# Replacements in a minibinder against a flavoprotein domain-containing protein

A tryptophan stands out in a loop of the target, a flavoprotein domain-containing protein. The first and third helices of a 66-residue minibinder gather around its indole ring. Nothing here is measured: all structures and outcomes are computed predictions.

Target sequence: MKIEHYSFGRITIDGKTYTSDVIIYQGRVDSSWWRKEGHNLNIVDLADVINAKPGVLIVGTGSSGLMKVPKETISHLESKGIKVHVSLTEKAVELFNKLQKVKVVIAALHLTC

Starting binder sequence: SEDLYDLLNKNQKFYFRTYVAQKFRASSHAAGMKKYFSLSKKERLKIHKKFMKKYRRHAKRNFGLQ

Structure prediction before any mutation:
């Protein structure tokens, strides 16, 4: 999987453009991912990610970082052996393209603010 | 209230602002909502109806809500 472009509200992955928040798994994109609280990334929003058991979860908090990632969410993921990286989505995209070549990586990306 | 947006709950308002920003290719939620409120009442209602259909589908899939 390769992220070819990201801008506010738009992401292009393997030639397909998405305009909603995405989770990028190995070999597929979930473009129907909505959070129970849109401004927060809670454990309940990540059940499929946890079941996929990635080595690393990369979280993109939006173009302005307005999606909050509570400490409780990070602690829970780490207790499951998942390393968590949190940044603005532009930087998360760069890291994903770098790491997915050498690790099992999932990205959960907020595309707007 | 002058618009159905004002009747939305907090989560619906968040996703509505996201929807509108994407619809208008705005650079921010604020810019998207400014464009939305510049439209006629008829156009705003049409957008609101389309949003609520999308929201209900995603709420059902992701939260088990109706």
């Amino acid at each position: 999987m390769k992220i070819e472009h990201y801008s506010f509200g738009r992401i292009t992955i393997d030639g397909k453009t998405y305009t909603s928040d995405v989770i990028i798994y190995q070999g597929r994109v979930d473009s129907s991912w909505w959070r129970k609280e849109g401004h927060n990334l809670n454990i309940v929003d990540l059940a499929d990610v946890i079941n996929a058991k990635p080595g690393v979860l990369i979280v993109g908090t939006g173009s302005s970082g307005l999606m909050k990632v509570p400490k409780e969410t990070i602690s829970h993921l780490e207790s499951k052996g998942i390393k968590v990286h949190v940044s603005l989505t532009e930087k998360a995209v760069e890291l994903f393209n770098k790491l997915q070549k050498v690790k099992v990586v999932i990205a959960a990306l907020h595309l707007t603010c | 209230s002058e618009d159905l947006y004002d009747l939305l709950n907090k989560n619906q308002k968040f996703y509505f602002r996201t929807y509108v920003a994407q619809k208008f290719r705005a650079s921010s939620h604020a810019a998207g909502m400014k464009k939305y409120f510049s439209l006629s009442k008829k156009e705003r209602l049409k957008i609101h109806k389309k949003f609520m259909k999308k929201y209900r589908r995603h709420a059902k899939r992701n939260f088990g809500l109706q």

That tryptophan is target Trp34. Target residues are labelled as such, and all others belong to the binder. Each step alters the working design, the best sequence so far, and its replacements carry forward only where stated.

## Step 1: Phe51His, Arg61Asp, Phe63Arg

Here Phe51His, Arg61Asp and Phe63Arg are examined, and predicted binding is greatly diminished. In helix 3, Phe51 grazes target Trp34, Arg61 forms a salt bridge with target Asp30, and Phe63 lies against target Trp34, Arg35 and Lys36. The variant cannot be placed reliably, but like-charge repulsion at positions 61 and 63 is a plausible cause.

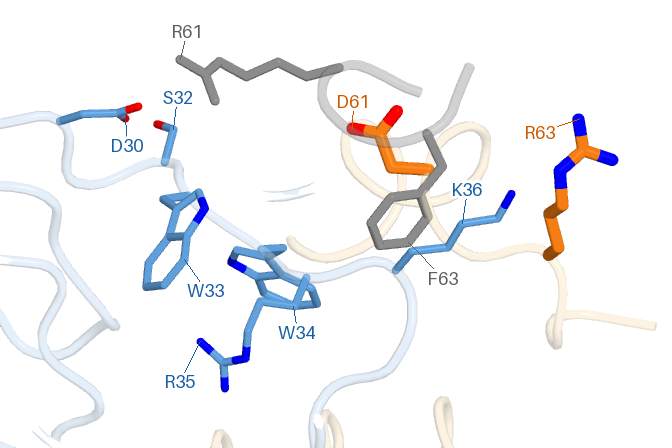
Arg61Asp and Phe63Arg overlaid on the earlier pose near target Asp30 and Trp34, with old side chains gray, new ones orange and target residues blue. In every panel, a dashed line is a polar contact in that particular model; the description keeps to bonds found in a majority of the models.

## Step 2: Phe14Tyr, Thr18Asp, Ala21Phe

The binder is altered by Phe14Tyr, Thr18Asp and Ala21Phe, and its modelled grip tightens greatly. Tyr14 stays against target Gly38 and His39 and adds hydrogen bonds to target Arg35 and the target Gly38 backbone. Phe21 reaches target Phe8 and Thr112, where alanine has no lasting contact, while Asp18, like threonine, only brushes target Thr112. Added bonding and nonpolar burial may both contribute. All three helix 1 replacements carry forward.

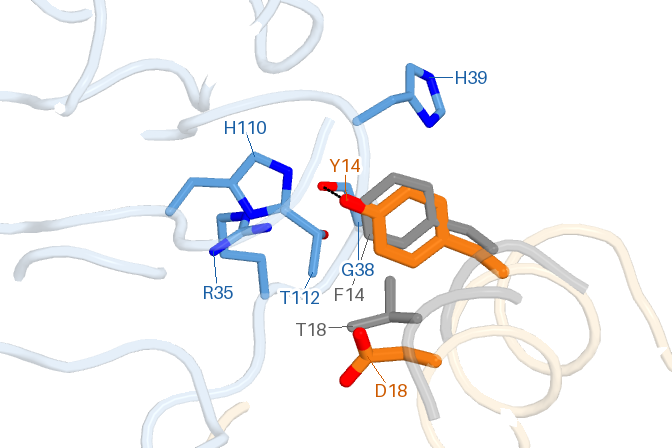
Phe14Tyr and Thr18Asp with target Arg35, Gly38, His39 and Thr112.

## Step 3: Asp18Glu, Tyr55Phe, Arg61Met

Asp18Glu, Tyr55Phe and Arg61Met are expected to weaken binding sharply. Uncharged Met61 gives up the salt bridge to target Asp30 and the hydrogen bond to the target Ser32 backbone. Glu18 bonds to target Thr112 but approaches the like charge of target Asp21. Phe55 still rests on target Trp34, so the other replacements seem likelier causes.

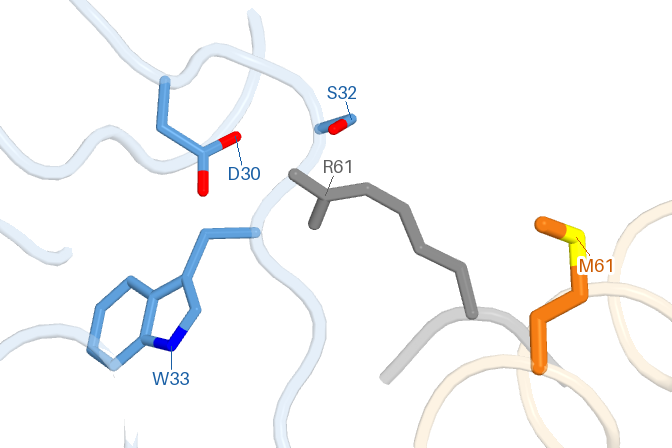
Arg61Met with target Asp30, Ser32 and Trp33.

## Step 4: Asn11Asp, His58Tyr

Were the binder to take on Asn11Asp and His58Tyr, the predicted result would be a large loss of binding. Asn11, in helix 1, hydrogen-bonds to the backbone of target Arg35, Lys36 and Gly38, and His58, in helix 3, contacts target Ser32 and Trp34. No dependable pose emerges. Aspartate cannot donate hydrogen bonds as the amide does, and tyrosine may fit less well.

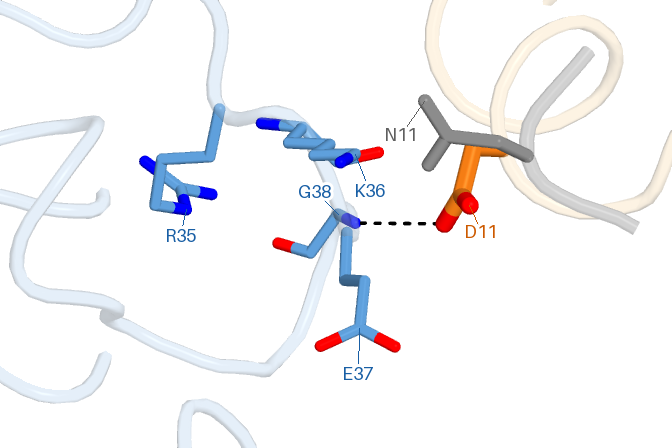
Asn11Asp with target Arg35 through Gly38.

## Step 5: Arg25Gln, Phe63Tyr

For this binder, Arg25Gln with Phe63Tyr strongly hinders predicted binding. Arg25, in the loop after helix 1, sits near the like charge of target Arg10, so a neutral side chain might seem harmless. A hydroxyl at position 63 could disturb packing along target Trp34 to Lys36, but the variant's placement is uncertain and the cause unresolved.

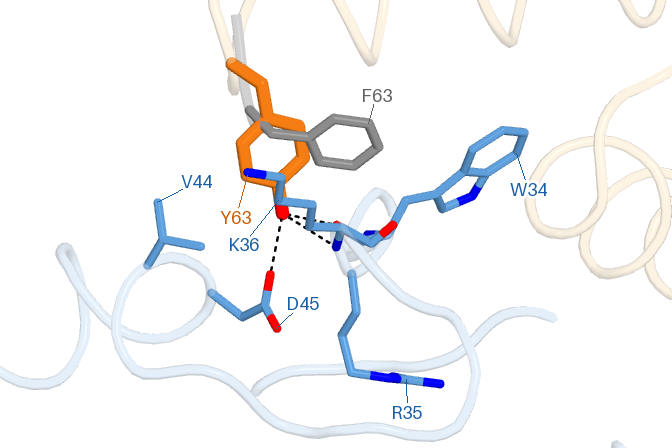
Phe63Tyr with target Trp34, Arg35 and Lys36.

## Step 6: Arg25Gly, Asn62His

Against the working design, the variant with Arg25Gly and Asn62His ranks far lower for predicted binding. Asn62, in helix 3, bonds to the backbone of target Ser32 and Trp34. A histidine ring may not reproduce that geometry, and glycine may slacken the binder's loop, though there is no trustworthy pose to support either idea.

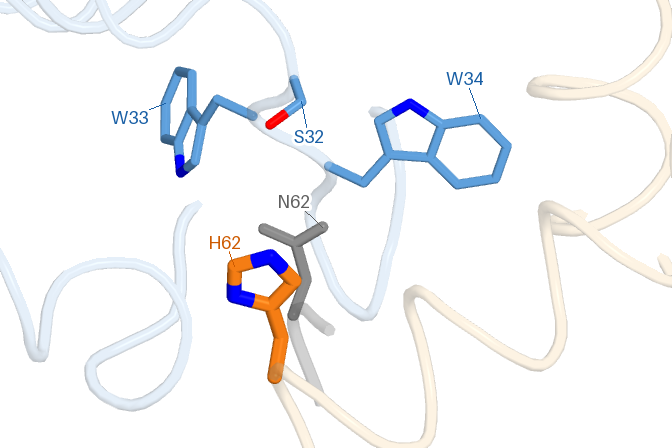
Asn62His with target Ser32, Trp33 and Trp34.

## Step 7: Phe21Trp, Arg25Ile, His29Gln

Here Phe21Trp, Arg25Ile and His29Gln are examined, and computed binding falls steeply. Trp21 keeps the contacts with target Phe8 and Thr112, but Gln29, in helix 2, loses histidine's packing on the same residues. Ile25 finds no partner. Poorer coverage of target Phe8 may contribute.

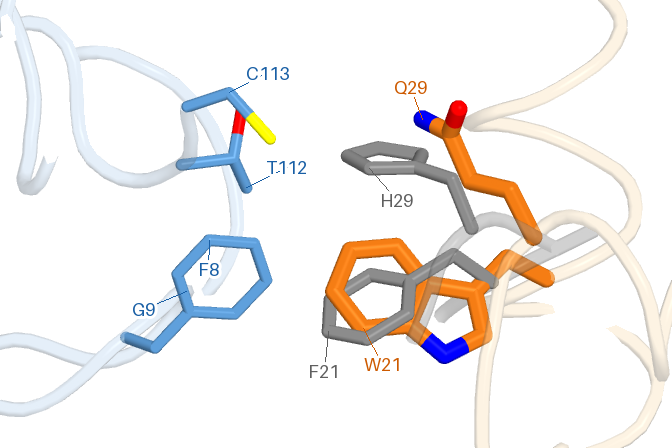
Phe21Trp and His29Gln with target Phe8 and Thr112.

## Step 8: Lys10Glu, Gln22Ile, Asn62Gly

The binder is altered by Lys10Glu, Gln22Ile and Asn62Gly, which greatly loosen its predicted grip. In helix 1, Glu10 loses a marginal contact with target His39, and Ile22 still touches target Thr19 but cannot bond to the backbone of target Gly9 and Thr19. Gly62 lets go of the target loop, and the Arg61 salt bridge also disappears. The lost polar contacts are a likely explanation.

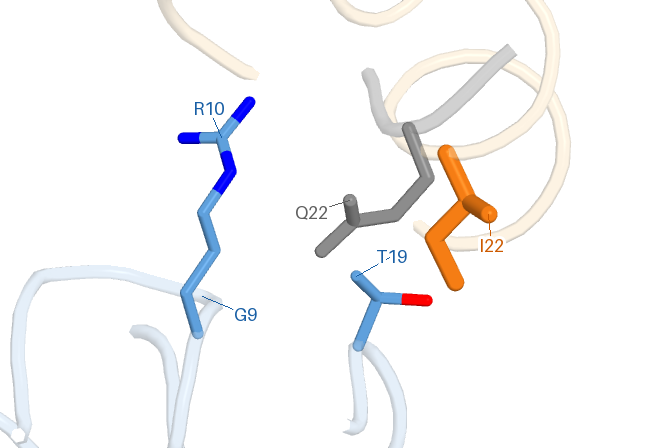
Gln22Ile with target Gly9, Arg10 and Thr19.

## Step 9: Asn11Asp, Arg25Asn, His58Tyr

Asn11Asp, Arg25Asn and His58Tyr are expected to weaken binding severely. Asp11 keeps the backbone bond to target Gly38 but loses those to target Arg35 and Lys36, and Tyr14 loses its hydrogen bonds too. Asn25 only skims target Arg10. Tyr58 gains a bond to the target Trp34 backbone, apparently too little to offset the losses in helix 1.

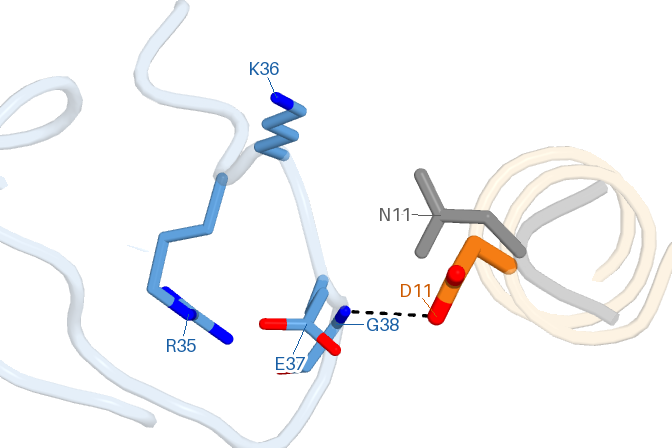
Asn11Asp with target Arg35, Lys36, Glu37 and Gly38.

## Step 10: Phe21Ala, Arg25Glu, His58Tyr

Were the binder to adopt Phe21Ala, Arg25Glu and His58Tyr, a large loss of binding would be expected. Glu25 turns the like-charge pairing with target Arg10 into a salt bridge, and Tyr58 preserves histidine's packing. However, Ala21 hardly reaches target Phe8, and Asn11 and Tyr14 lose their bonds to target Arg35. These losses seem to outweigh the new charge pair.

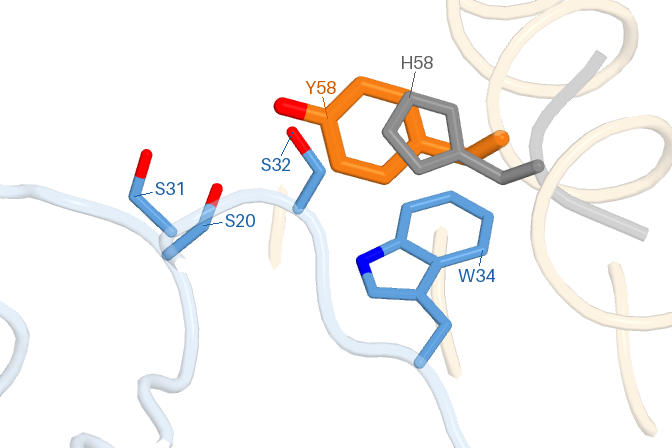
His58Tyr with target Ser32 and Trp34.

## Step 11: Phe21Ala, Ser28Asp

For this binder, Phe21Ala with Ser28Asp greatly hinders modelled binding. Ala21 touches target Phe8 but not target Thr112, and Gln22 loses its backbone bonds. Loop position 28, previously free of the interface, now grazes target Phe8 and Cys113. This and the preceding step suggest that the ring at position 21 matters, although neither isolates it.

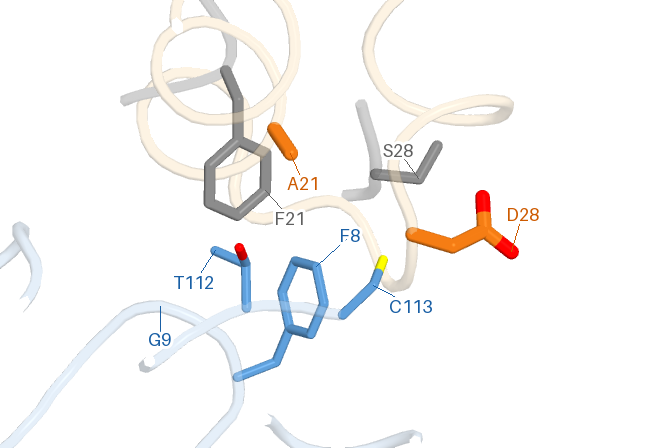
Phe21Ala and Ser28Asp with target Phe8, Thr112 and Cys113.

## Step 12: Tyr14Phe, Phe63Ser

Compared with the working design, the variant with Tyr14Phe and Phe63Ser ranks lower for predicted binding. Phe14 lies against target Gly38, His39 and His110 but has no hydroxyl for hydrogen bonding. The small Ser63 abandons the packing along target Trp34 to Lys36, and the Arg61 salt bridge is lost. Either replacement could be responsible.

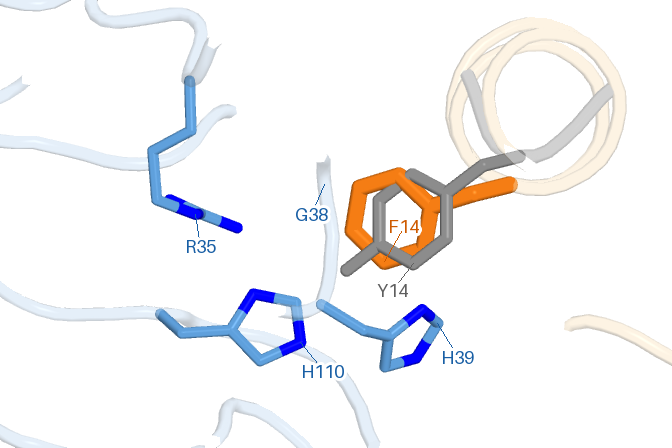
Tyr14Phe with target Arg35, Gly38, His39 and His110.

## Step 13: Lys10His, His29Ile

Here Lys10His and His29Ile are examined, and predicted binding is enhanced. His10, like lysine, only grazes target His39. Ile29 keeps contact with target Phe8 and leaves target Thr112, which gains a hydrogen bond to Asp18. A nonpolar side chain plausibly suits the target's phenyl ring, though the credit cannot be divided. Both replacements carry forward.

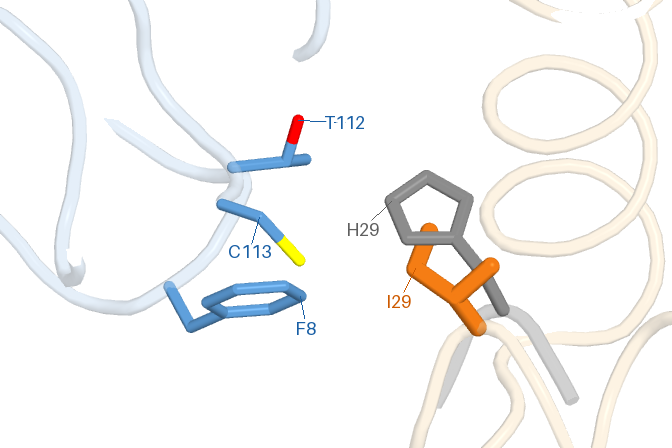
His29Ile with target Phe8, Thr112 and Cys113.

## Step 14: Ser27Lys, His58Glu

The binder is altered by Ser27Lys and His58Glu, and its computed grip stays about the same. Loop position 27 makes no lasting contact with either side chain. Glu58 loses target Ser32 but still lies against target Trp34, suggesting that a ring is not essential here. The working design is retained.

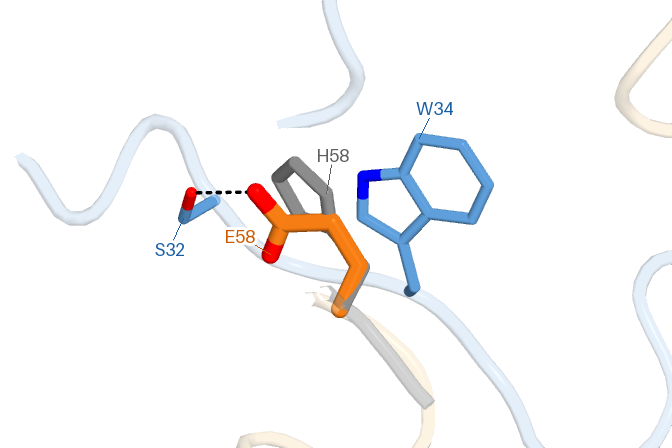
His58Glu with target Ser32 and Trp34.

## Step 15: Asn11Gln, Tyr14Gln, His58Trp

Asn11Gln, Tyr14Gln and His58Trp are expected to weaken binding drastically. In the working design, Tyr14 covers target Gly38 and His39 and now bonds to target His110. The variant has no convincing pose. Removing that ring, lengthening the backbone-binding amide at position 11 and adding bulk beside target Trp34 could each spoil the fit.

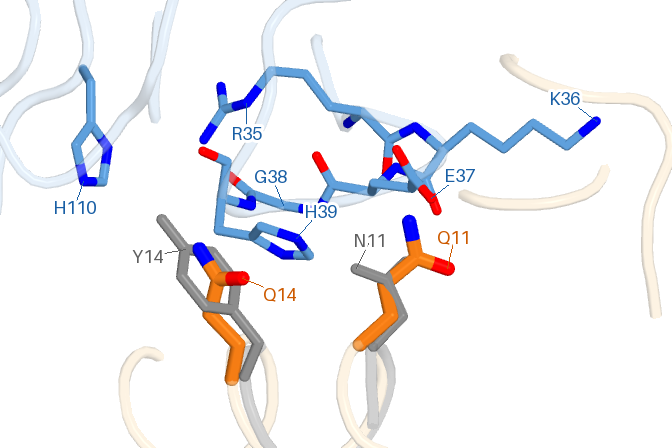
Tyr14Gln and Asn11Gln overlaid on the earlier pose, with target Arg35 through His39 and His110.

## Step 16: Tyr14Val, Gln22Trp, Asn62Leu

Were the binder to take on Tyr14Val, Gln22Trp and Asn62Leu, predicted binding would drop sharply. Each original side chain hydrogen-bonds to the target backbone. Valine and leucine cannot do so, and tryptophan is much bulkier than glutamine, which may explain why no reliable arrangement is found.

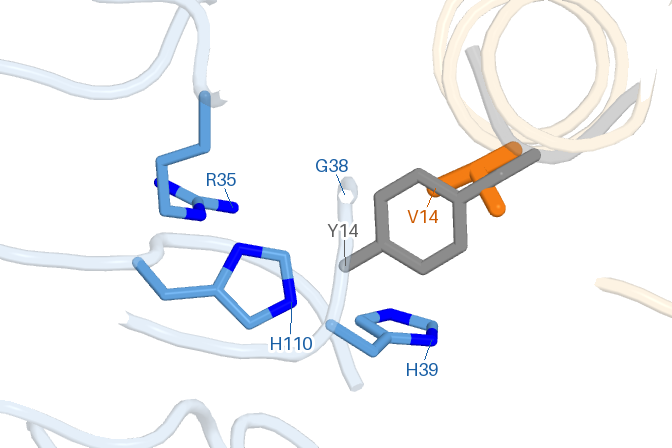
Tyr14Val with target Gly38, His39 and His110.

## Step 17: Arg25Lys, Arg61Tyr, Phe63Asn

For this binder, Arg25Lys, Arg61Tyr and Phe63Asn strongly hinder predicted binding. Lys25 has no stable partner. Tyr61 trades its links to target Asp30 and Ser32 for a glancing contact with target Asp48, and Asn63 merely brushes target Lys36. Neighbouring Asn62 also loses contacts, suggesting that this end of helix 3 loosens as a unit.

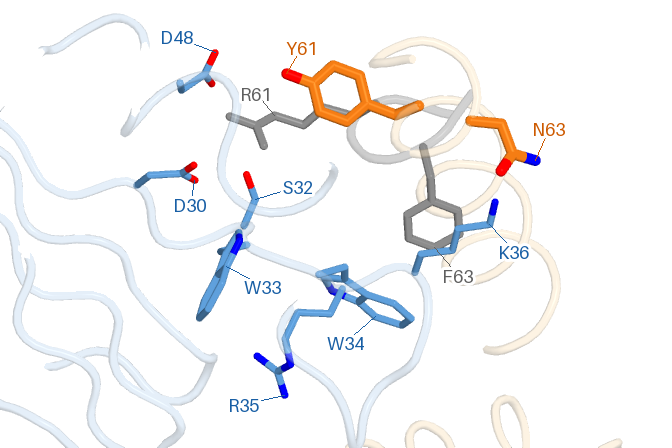
Arg61Tyr and Phe63Asn with target Asp30, Trp34, Lys36 and Asp48.

## The design with Lys10His, Phe14Tyr, Thr18Asp, Ala21Phe and His29Ile

The best design overall is that of step 13, which includes the replacements of step 2. It ranks far above the start for predicted binding, and its interface is modelled with confidence.

Final binder sequence: SEDLYDLLNHNQKYYFRDYVFQKFRASSIAAGMKKYFSLSKKERLKIHKKFMKKYRRHAKRNFGLQ

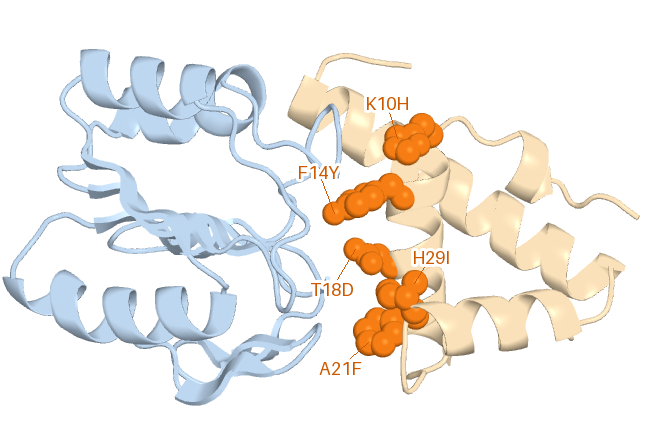
The final complex, with the target pale blue, the binder pale orange and side chains that differ from the start as orange spheres.

## What the predictions favor

Along helix 1, the predictions favor side chains that hydrogen-bond to the target backbone: a short amide at Asn11, a longer one at Gln22, and Tyr14 and Tyr15, which also pack against the target loop. Target Phe8 appears to prefer nonpolar cover from Phe21 and Ile29, with Asp18 bonding to target Thr112 nearby.

In helix 3, Phe51, Lys54, Tyr55, His58 and Phe63 surround target Trp34. The favored pattern pairs this packing with a positive Arg61 facing target Asp30 and an Asn62 amide bonded to the target backbone. Positions 27 and 58 appear to tolerate lysine and glutamate, respectively.

The predictions argue against replacing the backbone-binding amides, removing the charge at 61, stripping the rings from 14, 21 or 63, or placing larger aromatics at 58. No variant that relieves the like-charge pairing at Arg25 comes out ahead. Because every step combines replacements, these preferences for individual positions remain inferences.